A surface that mixes exposed hydrocarbon with charged groups poses a double problem: a binder must cover the nonpolar patches while offering partners to the charges it shields from water. The site on this PRD domain protein from Pelosinus is such a surface, largely helical, with leucines and methionines lying among glutamates and arginines.

The target sequence is: MIDTLIKTISLEMPMDLEEMAKFKKLLQMVAINAKQAGLEISEERWLSMGVHLLSAIRRVKKGERLPTVDQFIMDQVSSNMMELSRKILRKIDSEFNDETETVLLALHFETAKNSN

The starting binder is an antibody Fv: VH: EVQLVESGGGLVQPGGSLRLSCAASGFQLGIYKMNWVRQAPGKGLEWVGEIWSFGSKETTHYAESVKGRFTISRDDSKNSLYLQMNSLKTEDTAVYYCAREPLYEIGVTDPKLYFAPWGQGTTVTVSS VL: DIVMTQTPLSLSVTPGQPASISCKSSQSFPSLIGLEYFNWVLQKPGQSPQRLIYELSNRDSGVPDRFSGSGSGTDFTLKISRVEAEDVGVYYCMQSLNLLTFGQGTKLEIK

The two are predicted to dock like this:
């Protein structure tokens, strides 16, 4: 599944070997932690989340930041999905502490929790 | 530039068949969920069906009104989507659009990935 | 199937005046996250449909800030703060949570 996901994403977002290795390691960490949290992530959700995570890797490398999200949105994500998201994002950069990136990743996990 | 262009519409008698094509450019069709949507004269938009692939697996779904008569397929080497329409009825008279669903826009800043284009449409007329 | 019901089906507005279009879904969309599947589509006269609003309230590229989307649960609204002549067309709500379904459309005309 992860190798197929990377191959699929690379059609639209070409990666060099260094970036691909970092991305693969991040996706493996997501799979482990999502399973431990009891999340069932569909292939479609995996594709969307994968595109997001590669974009986040690239933002961190370039020093770019997303605009702040509305406080209303921040209030809608659970603390456990926020914590899961912080754990994942620290794998990209151990000093990374961006509330917007954390909330946006947590939305993927919230959607996976409530999807059907 | 991201673009979708439908073709293959025309006049056909009830019971006949047509094959519509949708040529994609500016993006790789295979990563996206693709839809056929139709619009009967003077009417609203009606979903016809979808196709999505992941790896070697391909999934299609159809509206009840066309199930068993219409088949959606794609050819990644030609970057093209198809709608095979069999056993056509007068109720199938419409403009047919192909449309791309975005990859979810959350945390994505590249407009190419979250753009949700529609083609210009191709007209199918089913009459005696 | 998720049924989307729009009101009104036709709307005639004096230029510069506000307009509001309602869409009700037959099923409640789960939480704010599920709302990423709610969209508004505009079909201008003689043109193909184009996405206007995605993820409930986000304007697509090139959409003026006079357009806004909002809602929760089963009730959703598209507002135009000041209608202009270029806004004429048919507006559809659309959901992509389970397959793809459209409202009946609301035809906007200039009075």
């Amino acid at each position: 599944m992860i190798d197929t996901l990377i191959k699929t994403i690379s059609l639209e977002m070409p990666m060099d070997l260094e970036e691909m290795a970092k991305f693969k390691k991040l996706l493996q960490m997501v799979a482990i932690n999502a399973k431990q949290a009891g999340l069932e992530i569909s292939e479609e959700r995996w594709l969307s989340m994968g595109v997001h995570l590669l974009s986040a890797i690239r933002r961190v490398k370039k020093g770019e930041r997303l605009p702040t999200v509305d406080q209303f949105i921040m209030d809608q994500v659970s603390s456990n999905m926020m914590e899961l998201s912080r754990k994942i994002l620290r794998k990209i950069d151990s000093e990374f502490n961006d509330e917007t990136e954390t909330v946006l990743l947590a939305l993927h996990f919230e959607t996976a929790k409530n999807s059907n | 530039e991201v673009q979708l262009v439908e073709s293959g519409g025309g006049l056909v008698q009830p019971g006949g068949s047509l094959r519509l094509s949708c040529a994609a450019s500016g993006f790789q069709l295979g990563i996206y969920k693709m839809n056929w949507v139709r619009q009967a004269p003077g009417k609203g938009l009606e979903w016809v069906g979808e196709i999505w692939s992941f790896g070697s697996k391909e999934t299609t779904h159809y509206a009840e009104s066309v199930k068993g008569r219409f088949t959606i397929s794609r050819d990644d080497s030609k970057n093209s989507l198809y709608l095979q329409m069999n056993s056509l009825k007068t109720e199938d008279t419409a403009v047919y659009y192909c449309a791309r669903e975005p990859l979810y826009e959350i945390g994505v800043t590249d407009p190419k990935l979250y753009f949700a284009p529609w083609g210009q449409g191709t007209t199918v007329t089913v009459s005696s | 199937d998720i049924v989307m019901t729009q009101t009104p089906l036709s709307l005639s507005v004096t230029p510069g005046q506000p307009a509001s279009i309602s869409c009700k879904s037959s099923q409640s969309f789960p939480s704010l996250i599920g709302l990423e599947y709610f969209n508004w589509v505009l079909q201008k006269p003689g043109q193909s449909p184009q996405r206007l609003i995605y993820e409930l309230s986000n304007r697509d590229s090139g959409v003026p800030d006079r357009f806004s989307g909002s809602g929760s649960g089963t009730d959703f609204t598209l507002k135009i703060s000041r209608v202009e002549a270029e806004d004429v067309g048919v507006y559809y709500c659309m959901q992509s949570l389970n397959l793809l379904t459209f409202g009946q459309g609301t035809k906007l005309e200039i009075k």

All structures and binding outcomes described here are computed, not measured. Binder residues carry H: for the heavy chain or L: for the light chain, target residues have no prefix, and numbering runs sequentially along each chain. Each mutant is compared with the parent sequence, the best design up to that point.

## L:I33→Q

In CDR-L1, L:I33 only grazes T111 of the target. The change under evaluation is L:I33→Q, and the mutant is predicted to bind more tightly than the parent sequence. The glutamine makes no lasting contact with the target, so direct contacts do not explain the gain. The change is carried forward.

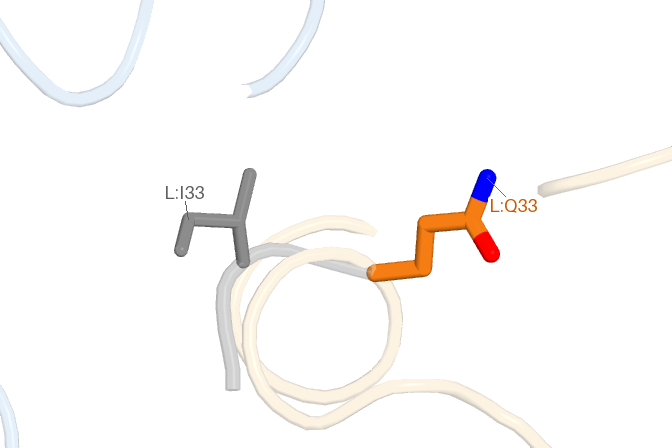
L:I33→Q, with the old binder laid onto the new pose, the old side chain gray and the new one orange; target residues, blue in close-ups, are too distant to appear here. Throughout, dashed lines are the polar contacts of just the one model drawn; some don't hold up in repeat predictions, and the text doesn't count them.

## H:F27→D

Consider H:F27→D, at a CDR-H1 position that just brushes E12. Relative to the parent sequence, predicted affinity is sharply lowered. The mutant cannot be placed reliably on the target. So faint a contact suggests that the ring matters mainly for supporting its own loop, and a carboxylate near E12 may add repulsion.

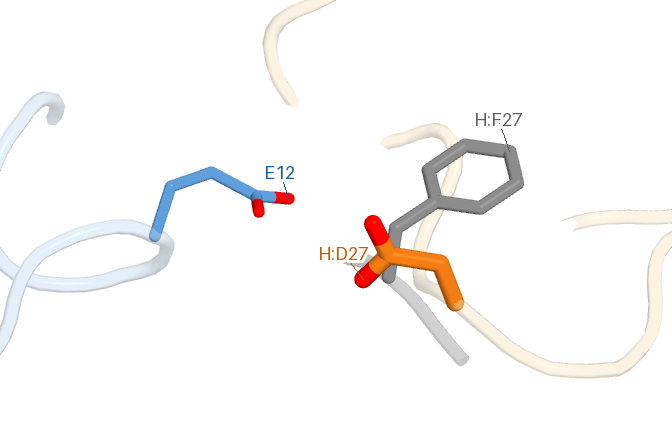
H:F27→D beside target E12.

## H:W52→Y

H:W52, in CDR-H2, lies against E43, E44 and L47. When H:W52→Y is applied, binding is expected to weaken. The tyrosine holds no steady contact with the target, and new packing of H:V108 against V51 does not make up the loss. A single ring probably cannot span the surface that the indole covers.

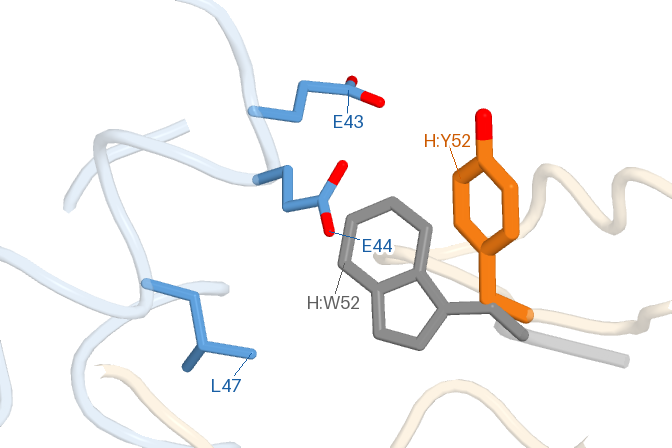
H:W52→Y with target E43, E44 and L47.

## H:L113→K

The H:L113→K mutant replaces a CDR-H3 leucine that rests on M13. Its modelled binding is judged worse than that of the parent sequence. The lysine merely skims M13 and V51. Both are nonpolar, and they probably offer little compensation for stripping water from a charged amine.

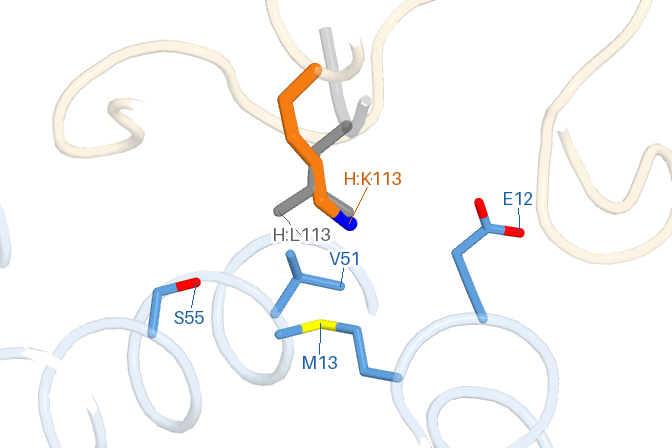
H:L113→K with target E12, M13, V51 and S55.

## H:W52→H

Histidine takes the place of the tryptophan that covers E43, E44 and L47. Predicted binding after H:W52→H is reduced. Of those partners, the histidine keeps only E44, although H:F54 now reaches M1 and H:L113 meets E12. The imidazole seems too small to stand in for an indole.

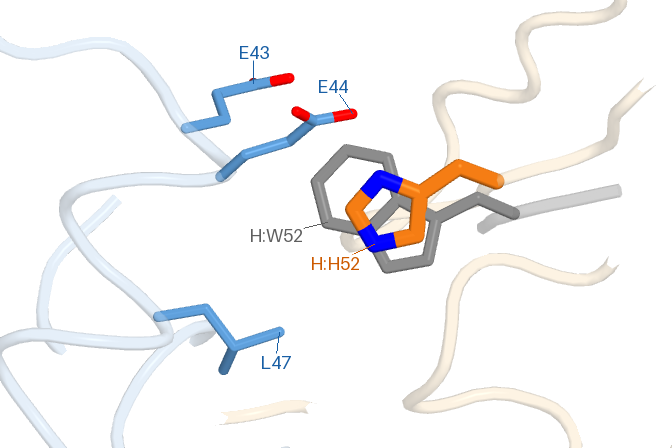
H:W52→H with target E43, E44 and L47.

## H:K112→Y

H:K112, in CDR-H3, has only a glancing contact with E12. When introduced into this binder, H:K112→Y severely impairs predicted binding. No well-defined complex emerges, and the old contact does little to explain so large a loss. The lysine may complement the acidic surface at a distance, or the loop may not accommodate a ring.

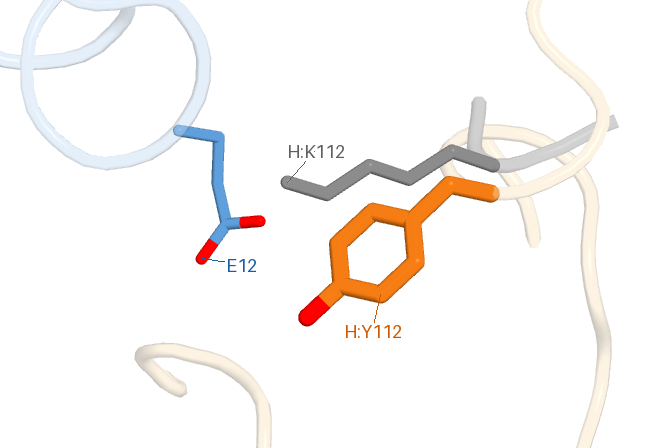
H:K112→Y near target E12.

## H:W52→S

Here it is H:W52→S that is evaluated, removing the ring system that lies across E43, E44 and L47. The result is a looser predicted binder than the parent sequence. Serine finds no stable contact, and H:F54 loses its packing with T4 while H:V108 gains packing with V51. Taken with tyrosine and histidine, this points to a need for the breadth of tryptophan.

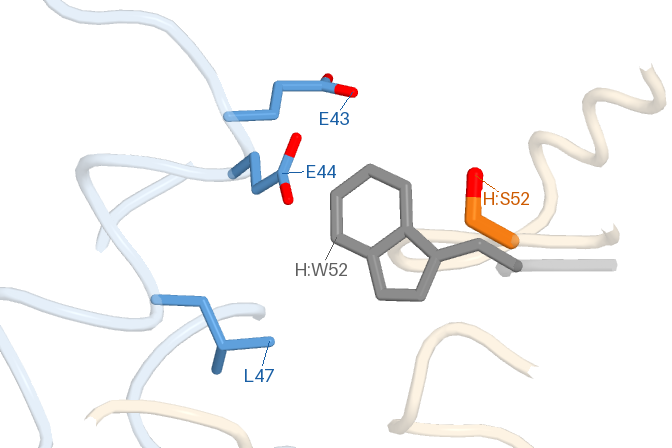
H:W52→S with target E43, E44 and L47.

## H:F54→L

Consider H:F54→L, where a CDR-H2 phenylalanine nestles against T4, L5 and E43. Computed affinity falls far below that of the parent sequence. The mutant has no dependable bound arrangement from which to read contacts. Since leucine is also hydrophobic, the flat face and longer reach of the ring are probably what matter.

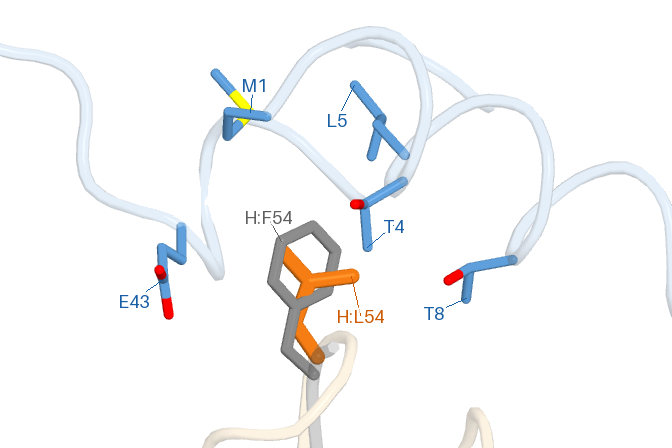
H:F54→L with target M1, T4, L5, T8 and E43.

## H:I31→V

H:I31, in CDR-H1, sits against T8 and E12. With H:I31→V applied, binding is expected to strengthen. Valine keeps both contacts and adds L11. It retains the branching of isoleucine with one carbon fewer, which may let the loop settle closer to the helix. This change joins L:I33→Q in the parent sequence.

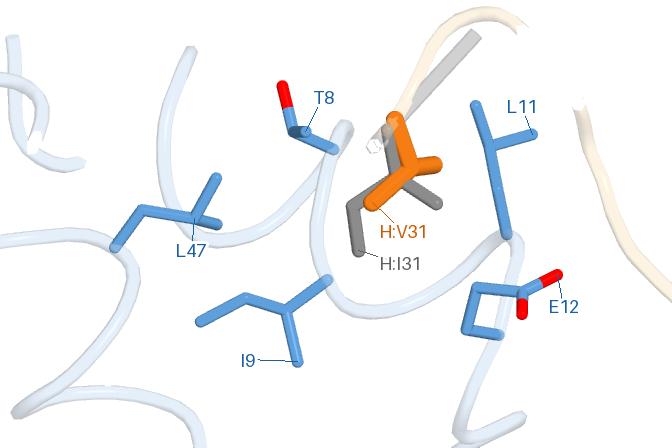
H:I31→V with target T8, I9, L11, E12 and L47.

## H:G30→S

The H:G30→S mutant adds a side chain at a CDR-H1 glycine that has no persistent target contact. Its predicted binding is judged about equivalent to that of the parent sequence. The serine lightly touches L11; elsewhere H:L103 gains packing with V51, and H:I106 loses it with L107. These shifts may roughly cancel, and the glycine is retained.

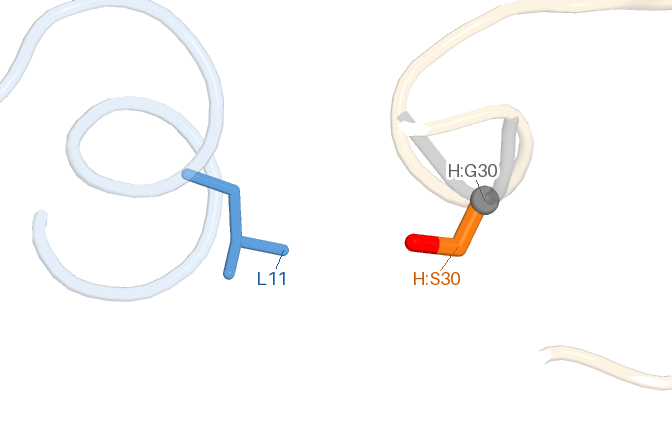
H:G30→S beside target L11.

## H:L103→H

In CDR-H3, H:L103 presses against the target's L47. After H:L103→H, predicted binding is greatly reduced. The mutant's position on the target is uncertain. A polar, planar imidazole is probably a poor substitute where two aliphatic side chains meet.

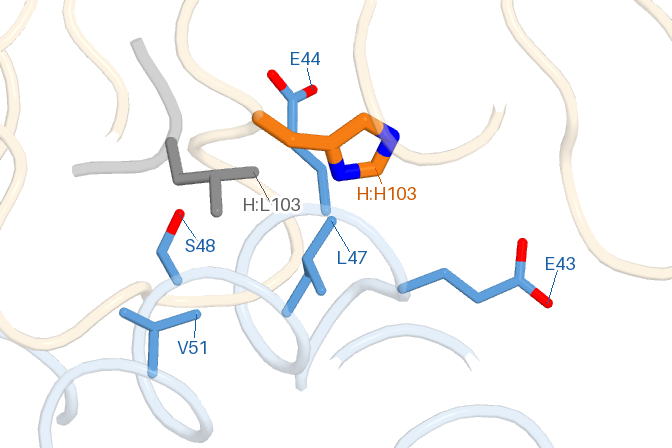
H:L103→H laid onto the earlier design's pose, with target E43, E44, L47, S48 and V51.

## H:I106→M

H:I106, also in CDR-H3, contacts the target leucines L104 and L107. Introducing H:I106→M strongly impairs modelled binding. No trustworthy pose remains to show why. Methionine preserves the nonpolar character, so the loss may reflect the exchange of a compact, branched shape for a longer, flexible one.

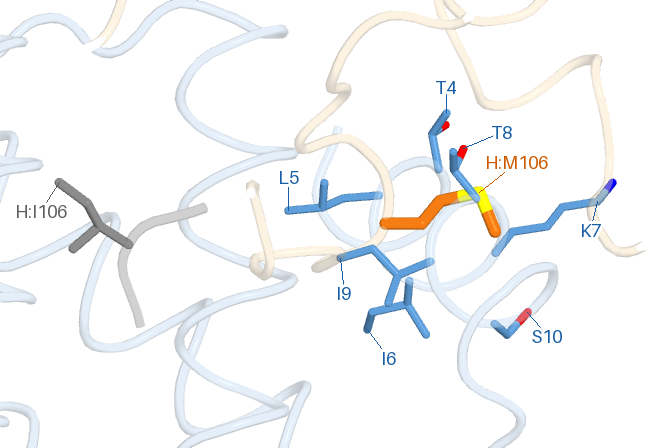
H:I106→M laid onto the earlier design's pose, with target residues T4 through S10.

## H:Y32→D

H:Y32, in CDR-H1, both leans on E12 and forms a hydrogen bond with it. The change evaluated is H:Y32→D, and the mutant is predicted to bind far more loosely than the parent sequence. Its complex cannot be modelled with confidence. Aspartate removes the ring and its hydroxyl donor, and would probably repel the glutamate as well.

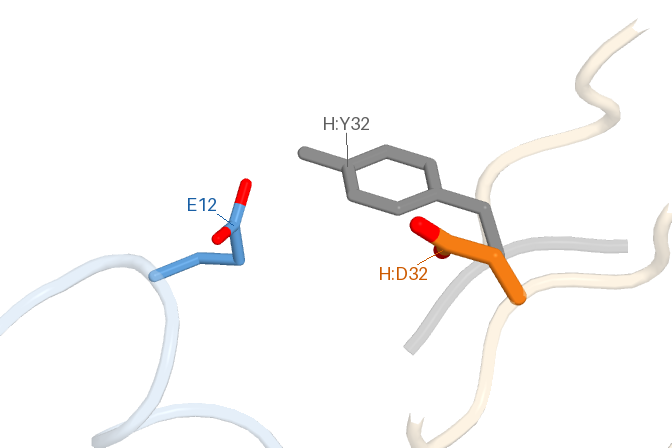
H:Y32→D laid onto the earlier design's pose, with target E12.

## H:Q28→T

Consider H:Q28→T, at a CDR-H1 glutamine that packs against L11 and E12 and shares a backbone hydrogen bond with E12. Relative to the parent sequence, predicted affinity is raised. Threonine keeps the L11 contact and the backbone bond, and trades packing against E12 for a further hydrogen bond to it. Elsewhere H:F54 gains M1 and H:I106 loses L107. The short side chain probably holds its hydroxyl well placed for the glutamate. The change is carried forward.

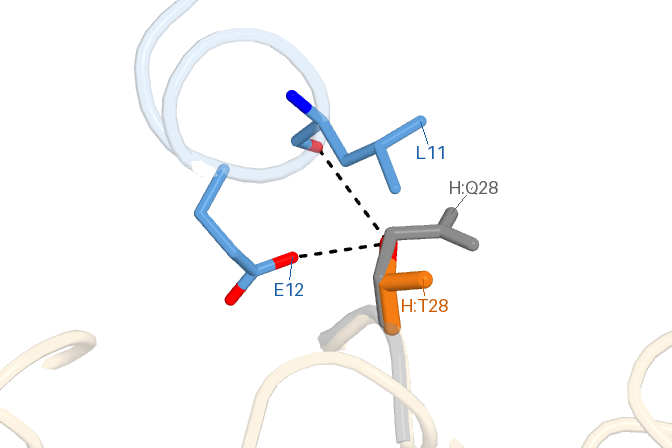
H:Q28→T with target L11 and E12.

## H:Y32→F

The H:Y32→F mutant removes only the hydroxyl from the tyrosine that packs against and hydrogen-bonds to E12. Its computed binding is judged worse than that of the parent sequence. The ring still rests on E12, but the hydrogen bond is gone, and a new salt bridge between H:K57 and E43 does not compensate. Together with the larger loss for aspartate, this suggests that both hydroxyl and ring contribute. The tyrosine stays.

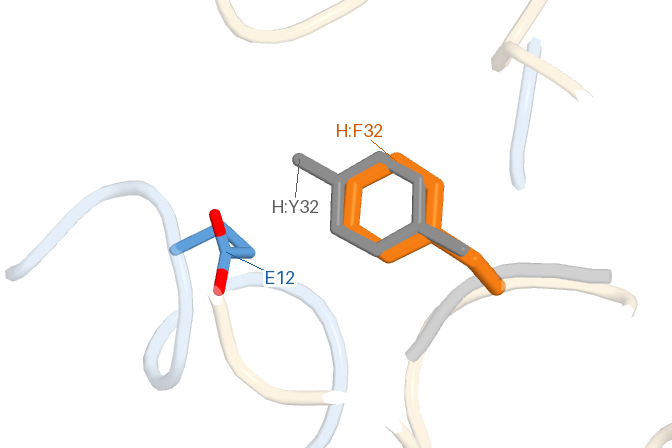
H:Y32→F beside target E12.

## What the target asks of a binder

The best design combines L:I33→Q, H:I31→V and H:Q28→T. It is predicted to bind far better than the starting Fv, and its interface is modelled with confidence.

Its sequence is: VH: EVQLVESGGGLVQPGGSLRLSCAASGFTLGVYKMNWVRQAPGKGLEWVGEIWSFGSKETTHYAESVKGRFTISRDDSKNSLYLQMNSLKTEDTAVYYCAREPLYEIGVTDPKLYFAPWGQGTTVTVSS VL: DIVMTQTPLSLSVTPGQPASISCKSSQSFPSLQGLEYFNWVLQKPGQSPQRLIYELSNRDSGVPDRFSGSGSGTDFTLKISRVEAEDVGVYYCMQSLNLLTFGQGTKLEIK

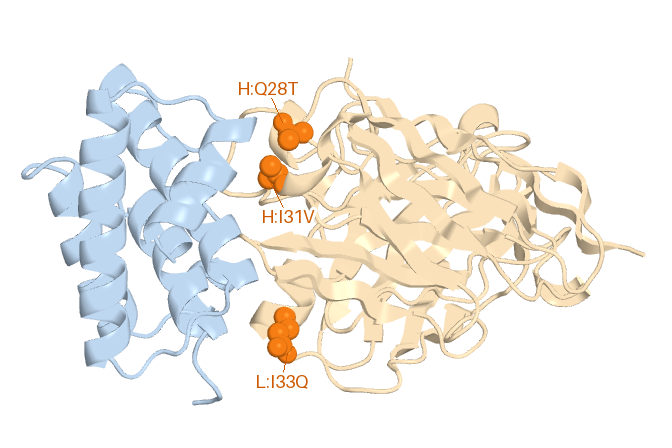
The whole final complex, with the target pale blue, the binder pale orange and the side chains that differ from the start as orange spheres.

Around T8, L11 and E12, the predictions favor compact side chains and hydroxyl donors: valine at H:31, threonine at H:28 and tyrosine at H:32. In CDR-H2 they favor large aromatics, with H:W52 spanning E43, E44 and L47, and H:F54 bridging from E43 to M1, T4 and L5. In CDR-H3 they favor branched aliphatic residues on the nonpolar patches: H:L103 on L47 and V51, H:I106 on L104, and H:L113 on M13. Glutamine is preferred to isoleucine at L:33, for reasons the contacts leave open.

The modelled interface also includes salt bridges from H:K33 to E44 and from L:E36 to R45, and hydrogen bonds from L:Y37 to R45, H:Y104 to H108 and the H:G107 backbone to R59. None of these positions is varied, so their importance is untested.

The predictions argue against acidic residues near E12, smaller replacements for the CDR-H2 aromatics, and polar or more flexible substitutes at the aliphatic contacts. They also favor keeping H:F27 and H:K112, which show that a residue can be costly to replace even when it scarcely meets the target.